The starting design was a nanobody (VHH) directed at a BolA family transcriptional regulator from Pseudomonadota.

Target sequence: MSAERKQLLEERLQPLQPSHLDIVDESHLHAGHAGSKSGASHFRLYIWTPQFAGLTTLARHRLVYDRVQDLMPYPIHALSIVAKEHL

Starting nanobody: EVQLVESGGGLVQPGGSLTLSCAASGFTFTTLHMAWYRQAPGKKRELVAGIKDDGTTKYMDSVKGRFTISRDNAKNSVYLQMNSLRAEDTAVYYCARLFFDEPKLMISFHWGQGTLVTVSS

Computed backbone of the complex, before any changes:
């Protein structure tokens, strides 16, 4: 379930041509809700790409959201994004 | 805190029309899109229509040509005009706001409590 959801995110994000892509399941940090019982409701995304150059944090989030919007809110309920141009 | 309050649901005959309204309030209106979802008994919640902050709209196939989503930014409101209603449109309709929480670097959803639409003779 977590691995399947990570794979879906990876596939959607390929058009952004990331130089770095790391996806961390953080659902356990939000324990106490129904999502914690399934284990996969919140992910943290670390994504670097030159396509973020010159963009505000909001604009970078819009680019990511445009790629993954069909996965939200089901099966992915929330997404935290660390978006950088490069290391 | 953001609140989404739906209204306009009710009982209507097949072929009839309803307008749903969603009033949004809160600290900031940093919205990626607003949408209407619906959930019929025994089914999963499904996207009906969405509208992005640039005005771009999308609709599920079964409602295209019958439903229209619109937005009034001055009133912080979104609407769903539903025409030519059918029995399969019976559901609880939820207003949803996809938003950016900048301090947390998070995108997530706010949901209203829903408004019931019943299409029956």
């Amino acid at each position: 379930m977590s691995a399947e959801r990570k794979q879906l995110l990876e596939e959607r994000l390929q058009p952004l041509q990331p130089s770095h892509l790391d996806i961390v399941d953080e659902s356990h940090l939000h324990a106490g809700h129904a999502g914690s019982k399934s284990g996969a409701s919140h992910f943290r995304l670390y994504i670097w790409t030159p396509q973020f150059a010159g963009l505000t944090t909001l604009a970078r989030h819009r680019l990511v959201y445009d790629r993954v919007q069909d996965l939200m809110p089901y099966p992915i309920h929330a997404l935290s994004i660390v978006a950088k141009e490069h290391l | 805190e953001v609140q989404l309050v739906e209204s306009g649901g009710g009982l209507v005959q097949p072929g009839g029309s309803l307008t749903l309204s969603c009033a949004a309030s809160g600290f900031t209106f940093t919205t990626l899109h607003m949408a209407w979802y619906r959930q019929a008994p025994g089914k999963k919640r499904e996207l009906v229509a969405g509208i992005k902050d640039d005005g771009t709209t999308k609709y599920m196939d079964s409602v295209k040509g019958r439903f229209t989503i619109s937005r009034d930014n001055a009133k912080n409101s979104v609407y769903l005009q539903m025409n030519s209603l059918r029995a399969e449109d019976t559901a609880v309709y939820y207003c949803a706001r996809l938003f950016f929480d900048e301090p947390k670097l998070m995108i997530s959803f706010h949901w209203g409590q829903g408004t019931l639409v019943t299409v029956s003779s």

All structures were predicted, and each effect came from comparing computed interfaces rather than from measurement. Residues are numbered sequentially along each chain, not by an antibody scheme.

The binder's CDR3 lay along a target strand, with Leu105 and Ile107 pairing backbone to backbone with target Ile81 and Leu79. Binder Leu32, His33, Leu98 and Ile107 surrounded Tyr65 on a target helix, while Thr30 and Phe100 met target Leu58. In CDR2, Lys52 and Asp53 formed salt bridges with target Asp66 and Arg62. Binder Tyr37, Phe109 and Trp111 gathered around Pro73 in a target loop.

## Phe100Tyr and Ile107Met

In CDR3, Phe100 rested on target Thr57, Leu58 and His61, and Ile107 on Tyr65, Met72 and Leu79. Together, the substitutions were expected to weaken the complex. Tyr100 lost target Thr57, and Met107 traded packing against Met72 and Leu79 for Ile81. Either side chain may have fitted less closely.

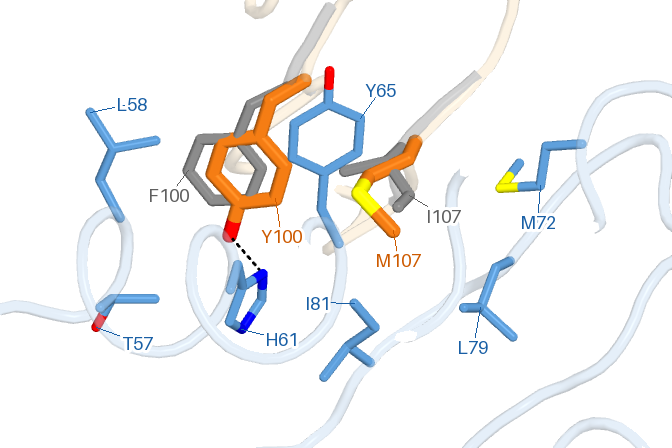
Phe100Tyr and Ile107Met, with old side chains gray, new ones orange and target residues, including His61 and Tyr65, blue. These views use one predicted model apiece and draw its polar contacts as dashes; a bond that most other predictions lack is treated as absent in the text.

## Phe100Met and Lys104Thr

Phe100 lay against the target helix, while nearby Lys104 only grazed target Ser80. With both substitutions present, the binder's predicted hold loosened sharply. The variant could not be placed reliably, so loss of the aromatic ring is only a plausible cause.

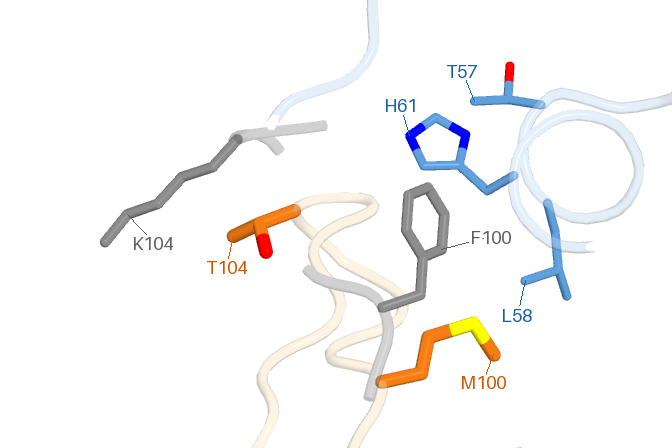
Phe100Met and Lys104Thr laid onto the parent's pose, beside target Thr57, Leu58 and His61.

## Thr31Ser and Ile107Pro

Thr31 in CDR1 brushed target Arg62, and Ile107 paired with target Leu79. This variant was predicted to bind far less avidly than the parent, and its pose was uncertain. Proline lacks the backbone NH used in strand pairing, making it the likelier culprit, though its effect was not isolated.

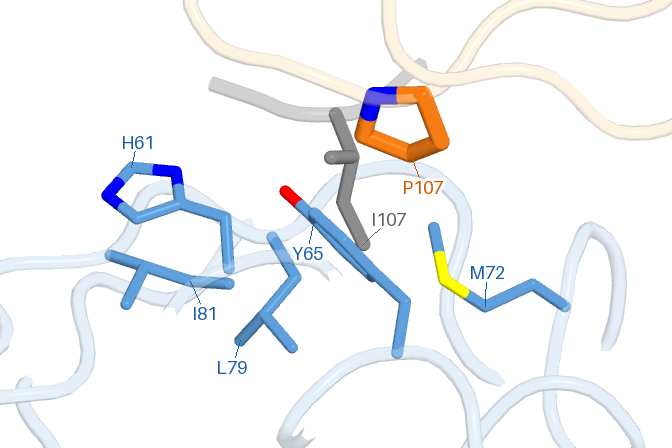
Ile107Pro near target Tyr65, Met72 and Leu79.

## Thr31Met

Binder Thr31, at the fringe of target Arg62, was now changed alone. The substitution was expected to weaken the complex greatly. No dependable pose emerged, and so faint an original contact does not explain the loss.

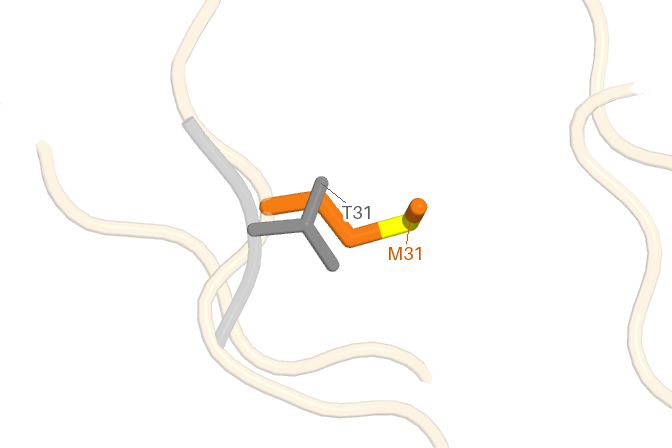
Thr31Met, with no target residue close enough to draw.

## Asp53Ser

Asp53 in CDR2 formed the salt bridge to target Arg62. With serine there, the modelled grip became far looser, and no clear binding position was found. Serine is short and neutral, which suggests that this site needed a carboxylate to meet the arginine.

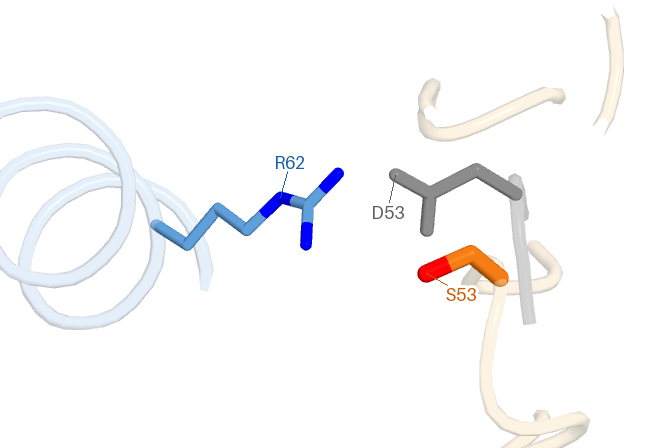
Asp53Ser beside target Arg62.

## Lys52Ile and Met106Leu

Lys52 paired with target Asp66, while Met106 in CDR3 skimmed target His42, His61 and the strand from Ala78 to Ser80. The variant was predicted to bind more avidly and became the parent.

Ile52 gave up the salt bridge, and Leu106 kept the same light contacts. Elsewhere, binder Leu105 gained packing on target Ile81 and Val82, Ser108 hydrogen-bonded to the backbone of target His77, and Leu32 left target Tyr65. Better seating of CDR3 may have outweighed the lost charge pair, but neither substitution was tested alone.

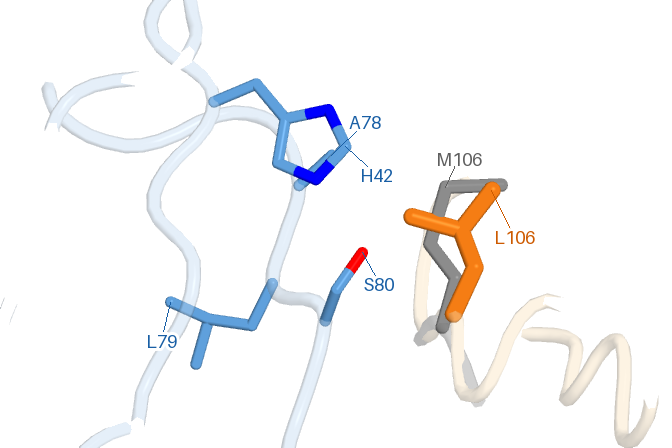
Met106Leu near target His42, Ala78, Leu79 and Ser80.

## His33Phe and Leu105Gly

His33 in CDR1 leaned on target Tyr65, and Leu105 on target His61, Ile81 and Val82. The pair was expected to weaken the complex severely. Phe33 still reached Tyr65, but Gly105 retained only the backbone pairing with Ile81, and binder Ile107 lost Tyr65. Glycine probably both emptied a packing site and made the loop more flexible.

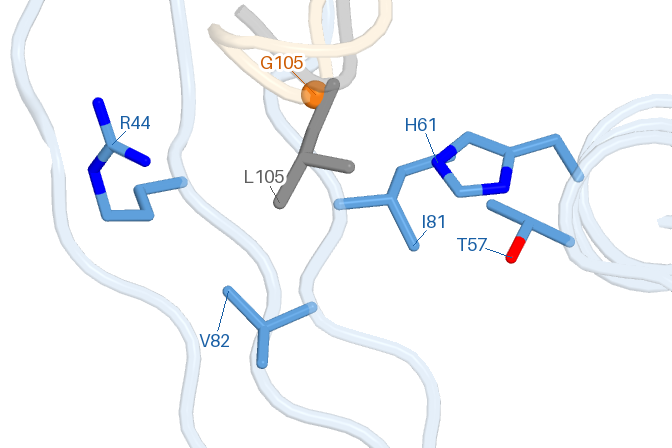
Leu105Gly near target His61, Ile81 and Val82.

## Thr56Ile and Leu105Gly

The same substitution of Leu105 came with one at Thr56, a CDR2 residue without a lasting target contact. The computed hold loosened. Gly105 again kept only its backbone pairing, Ile56 stayed clear of the target, and binder Glu102 gained contact with target Thr57. The losses in both glycine variants pointed to the missing leucine, although their different sizes suggested that the accompanying substitutions mattered too.

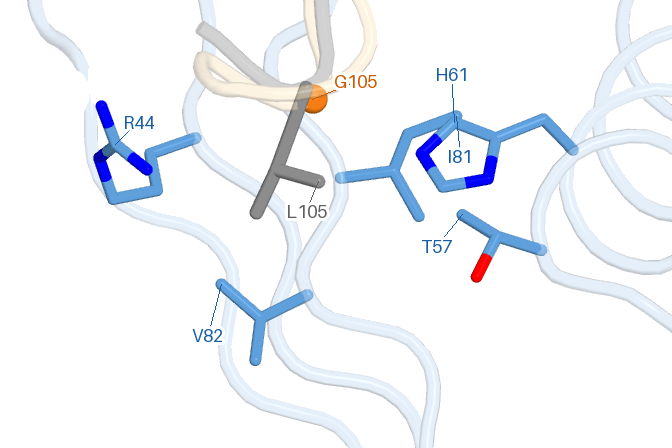
Leu105Gly with target Thr57, His61, Ile81 and Val82.

## Ile107Leu

In this parent, Ile107 touched target His61 and Tyr65 and paired with Leu79. The variant was predicted to bind about as well as the parent, which was retained. Leu107 kept His61 and the backbone bond but lost Tyr65, and binder Ser108 lost target His77 and Ala78. A similarly sized aliphatic residue that preserved strand pairing was apparently enough.

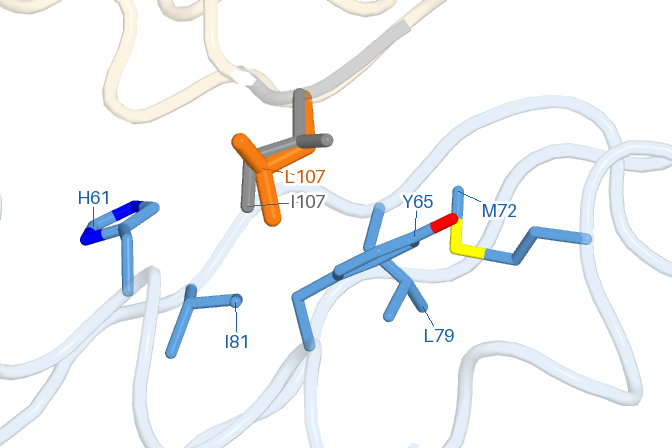
Ile107Leu near target His61, Tyr65 and Leu79.

## Ile52Lys and Phe99Ile

Neither Ile52 in CDR2 nor Phe99 in CDR3 consistently touched the target. These substitutions were expected to strengthen the complex, and both were carried forward.

Lys52 recovered its salt bridge with target Asp66. Binder His33 hydrogen-bonded to target Tyr65, Leu106 settled on Ser80, and Phe109 paired with the backbone of His77. Binder Ser108 lost its bond to His77, and Leu105 its packing on Ile81 and Val82. The restored charge pair plausibly helped, while Ile99 made no steady contact and could have contributed indirectly.

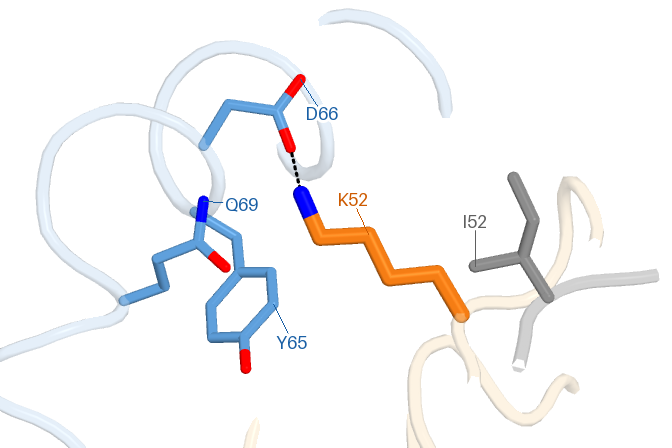
Ile52Lys near target Tyr65, Asp66 and Gln69.

## Leu98Val and Leu105Ile

In CDR3, Leu98 touched target Tyr65, while Leu105 packed against target His61 and bonded to it through its backbone. With both replaced, the predicted hold slackened greatly. Val98 kept Tyr65, but Ile105 lost His61, and binder Tyr37, Ile107 and Ser108 each shed a packing contact, although Ile107 gained target Ile81. Branching close to the backbone, common to both new residues, may have shifted the loop.

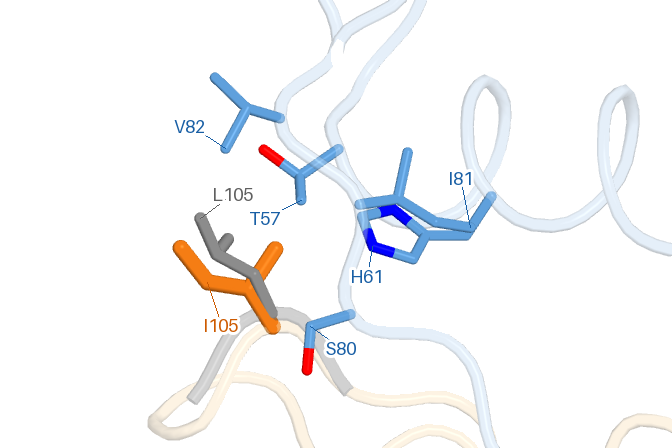
Leu105Ile near target His61, Ile81 and Val82.

## Leu106Phe and Ile107Val

Leu106 sat on target Ser80, and Ile107 on His61, Tyr65, Met72 and Leu79. The variant was predicted to bind much less avidly than the parent and had no trustworthy pose. Phenylalanine may have crowded the strand, or valine may have underfilled the adjacent site.

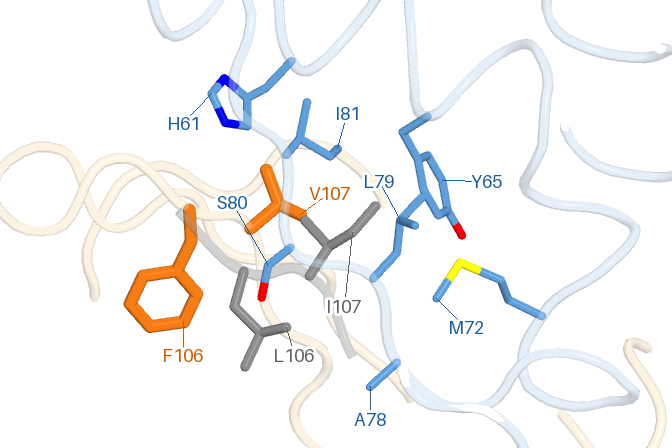
Leu106Phe and Ile107Val near target Tyr65, Leu79 and Ser80.

## Asp53Ser and Leu105Ile

Asp53 engaged target Arg62, and Leu105 engaged target His61 and Ile81. The combination was expected to leave the complex far weaker. Its geometry was unresolved, as with Asp53Ser alone in an earlier parent, so this result said little about Ile105 itself.

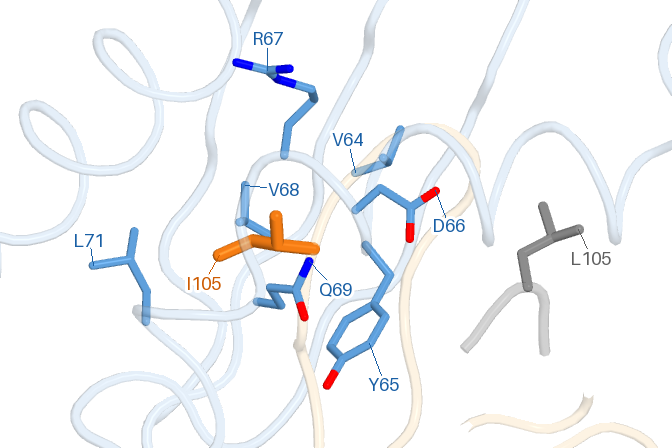
Leu105Ile laid onto the parent's pose, with target residues including Tyr65, Asp66 and Gln69.

## Phe109Met

Phe109 in CDR3 covered target Met72 and Pro73 and bonded through its backbone to His77. With methionine in its place, the modelled hold loosened greatly. Met109 kept only Pro73, binder Leu105 lost its bond to target His61, and Ile107 lost packing on Tyr65 and Leu79. The broad, rigid ring probably helped seat this whole stretch of CDR3.

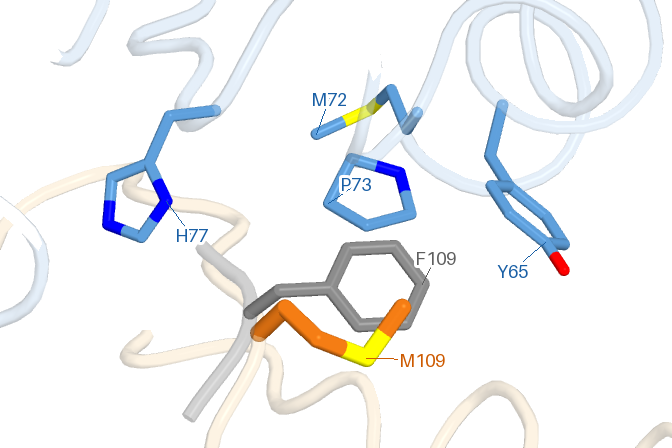
Phe109Met near target Met72, Pro73 and His77.

## Leu106Ile and Ser108Arg

Leu106 and Ser108 lay against target Ser80 and Ala78, respectively. The variant was predicted to bind less avidly than the parent. Both contacts survived, but hydrogen bonds from binder His33 to target Tyr65 and from Phe109 to His77 disappeared. Altered branching or arginine's bulk may have disturbed the alignment.

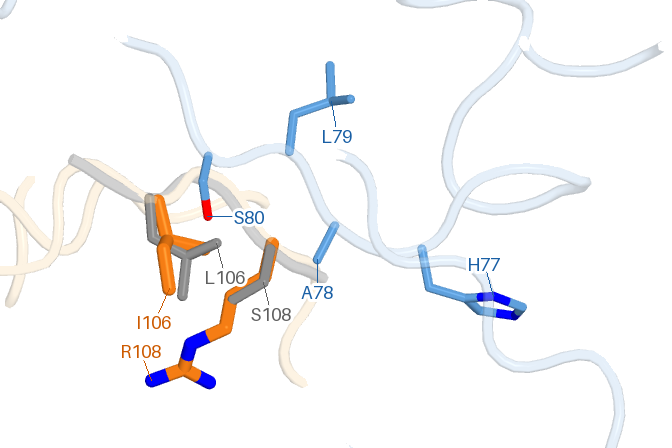
Leu106Ile and Ser108Arg along target His77 to Ser80.

## Thr57Ile

The binder's own Thr57, in CDR2, had no stable contact with the target. Its substitution was expected to strengthen the complex and was kept. Ile57 had no stable contact either, so the contacts leave the gain unexplained.

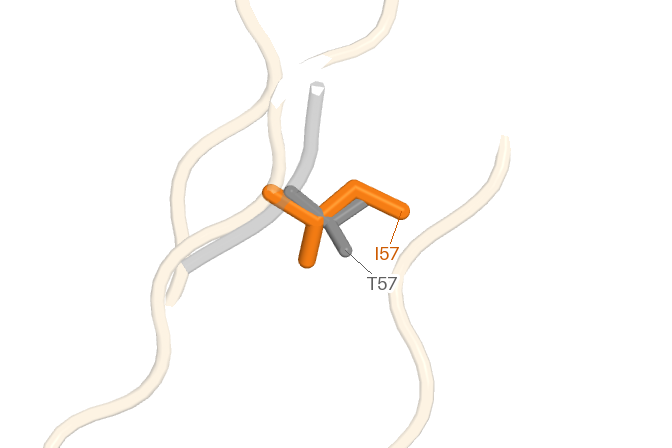
Binder Thr57Ile, with no target residue close enough to draw.

## The final design

The best design carried Thr57Ile, Phe99Ile and Met106Leu, with Lys52 restored. Its interface was modelled with confidence, and it was predicted to bind far better than the start.

Final nanobody: EVQLVESGGGLVQPGGSLTLSCAASGFTFTTLHMAWYRQAPGKKRELVAGIKDDGTIKYMDSVKGRFTISRDNAKNSVYLQMNSLRAEDTAVYYCARLIFDEPKLLISFHWGQGTLVTVSS

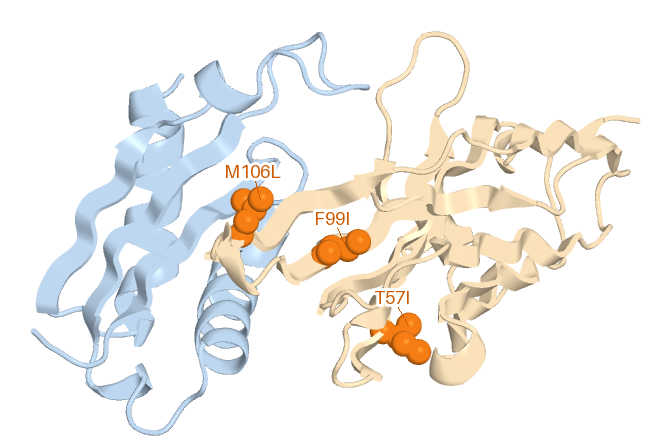
The final complex, with the target pale blue, the binder pale orange and side chains that differ from the start as orange spheres.

The predictions favored a CDR3 whose backbone at positions 105, 107 and 109 paired with target Ile81, Leu79 and His77. The preferred side chains were leucine at 105 against target His61, isoleucine or leucine at 107, and phenylalanine at 109 over target Met72 and Pro73. Along the target helix, they favored binder Phe100 near Leu58 and an acidic residue at 53 facing Arg62, with His33 and Leu98 retained on Tyr65. Binder Lys52 suited target Asp66, though one improved variant did without it.

Substitutions to avoid, on these predictions, were Asp53Ser, Phe109Met and Thr31Met, each very costly alone. Glycine or isoleucine at binder position 105, proline at 107 and replacements for Phe100 also looked unfavorable, but were seen only in combination. The retained gains came at positions that began with little or no target contact, while the main packing residues stayed in place.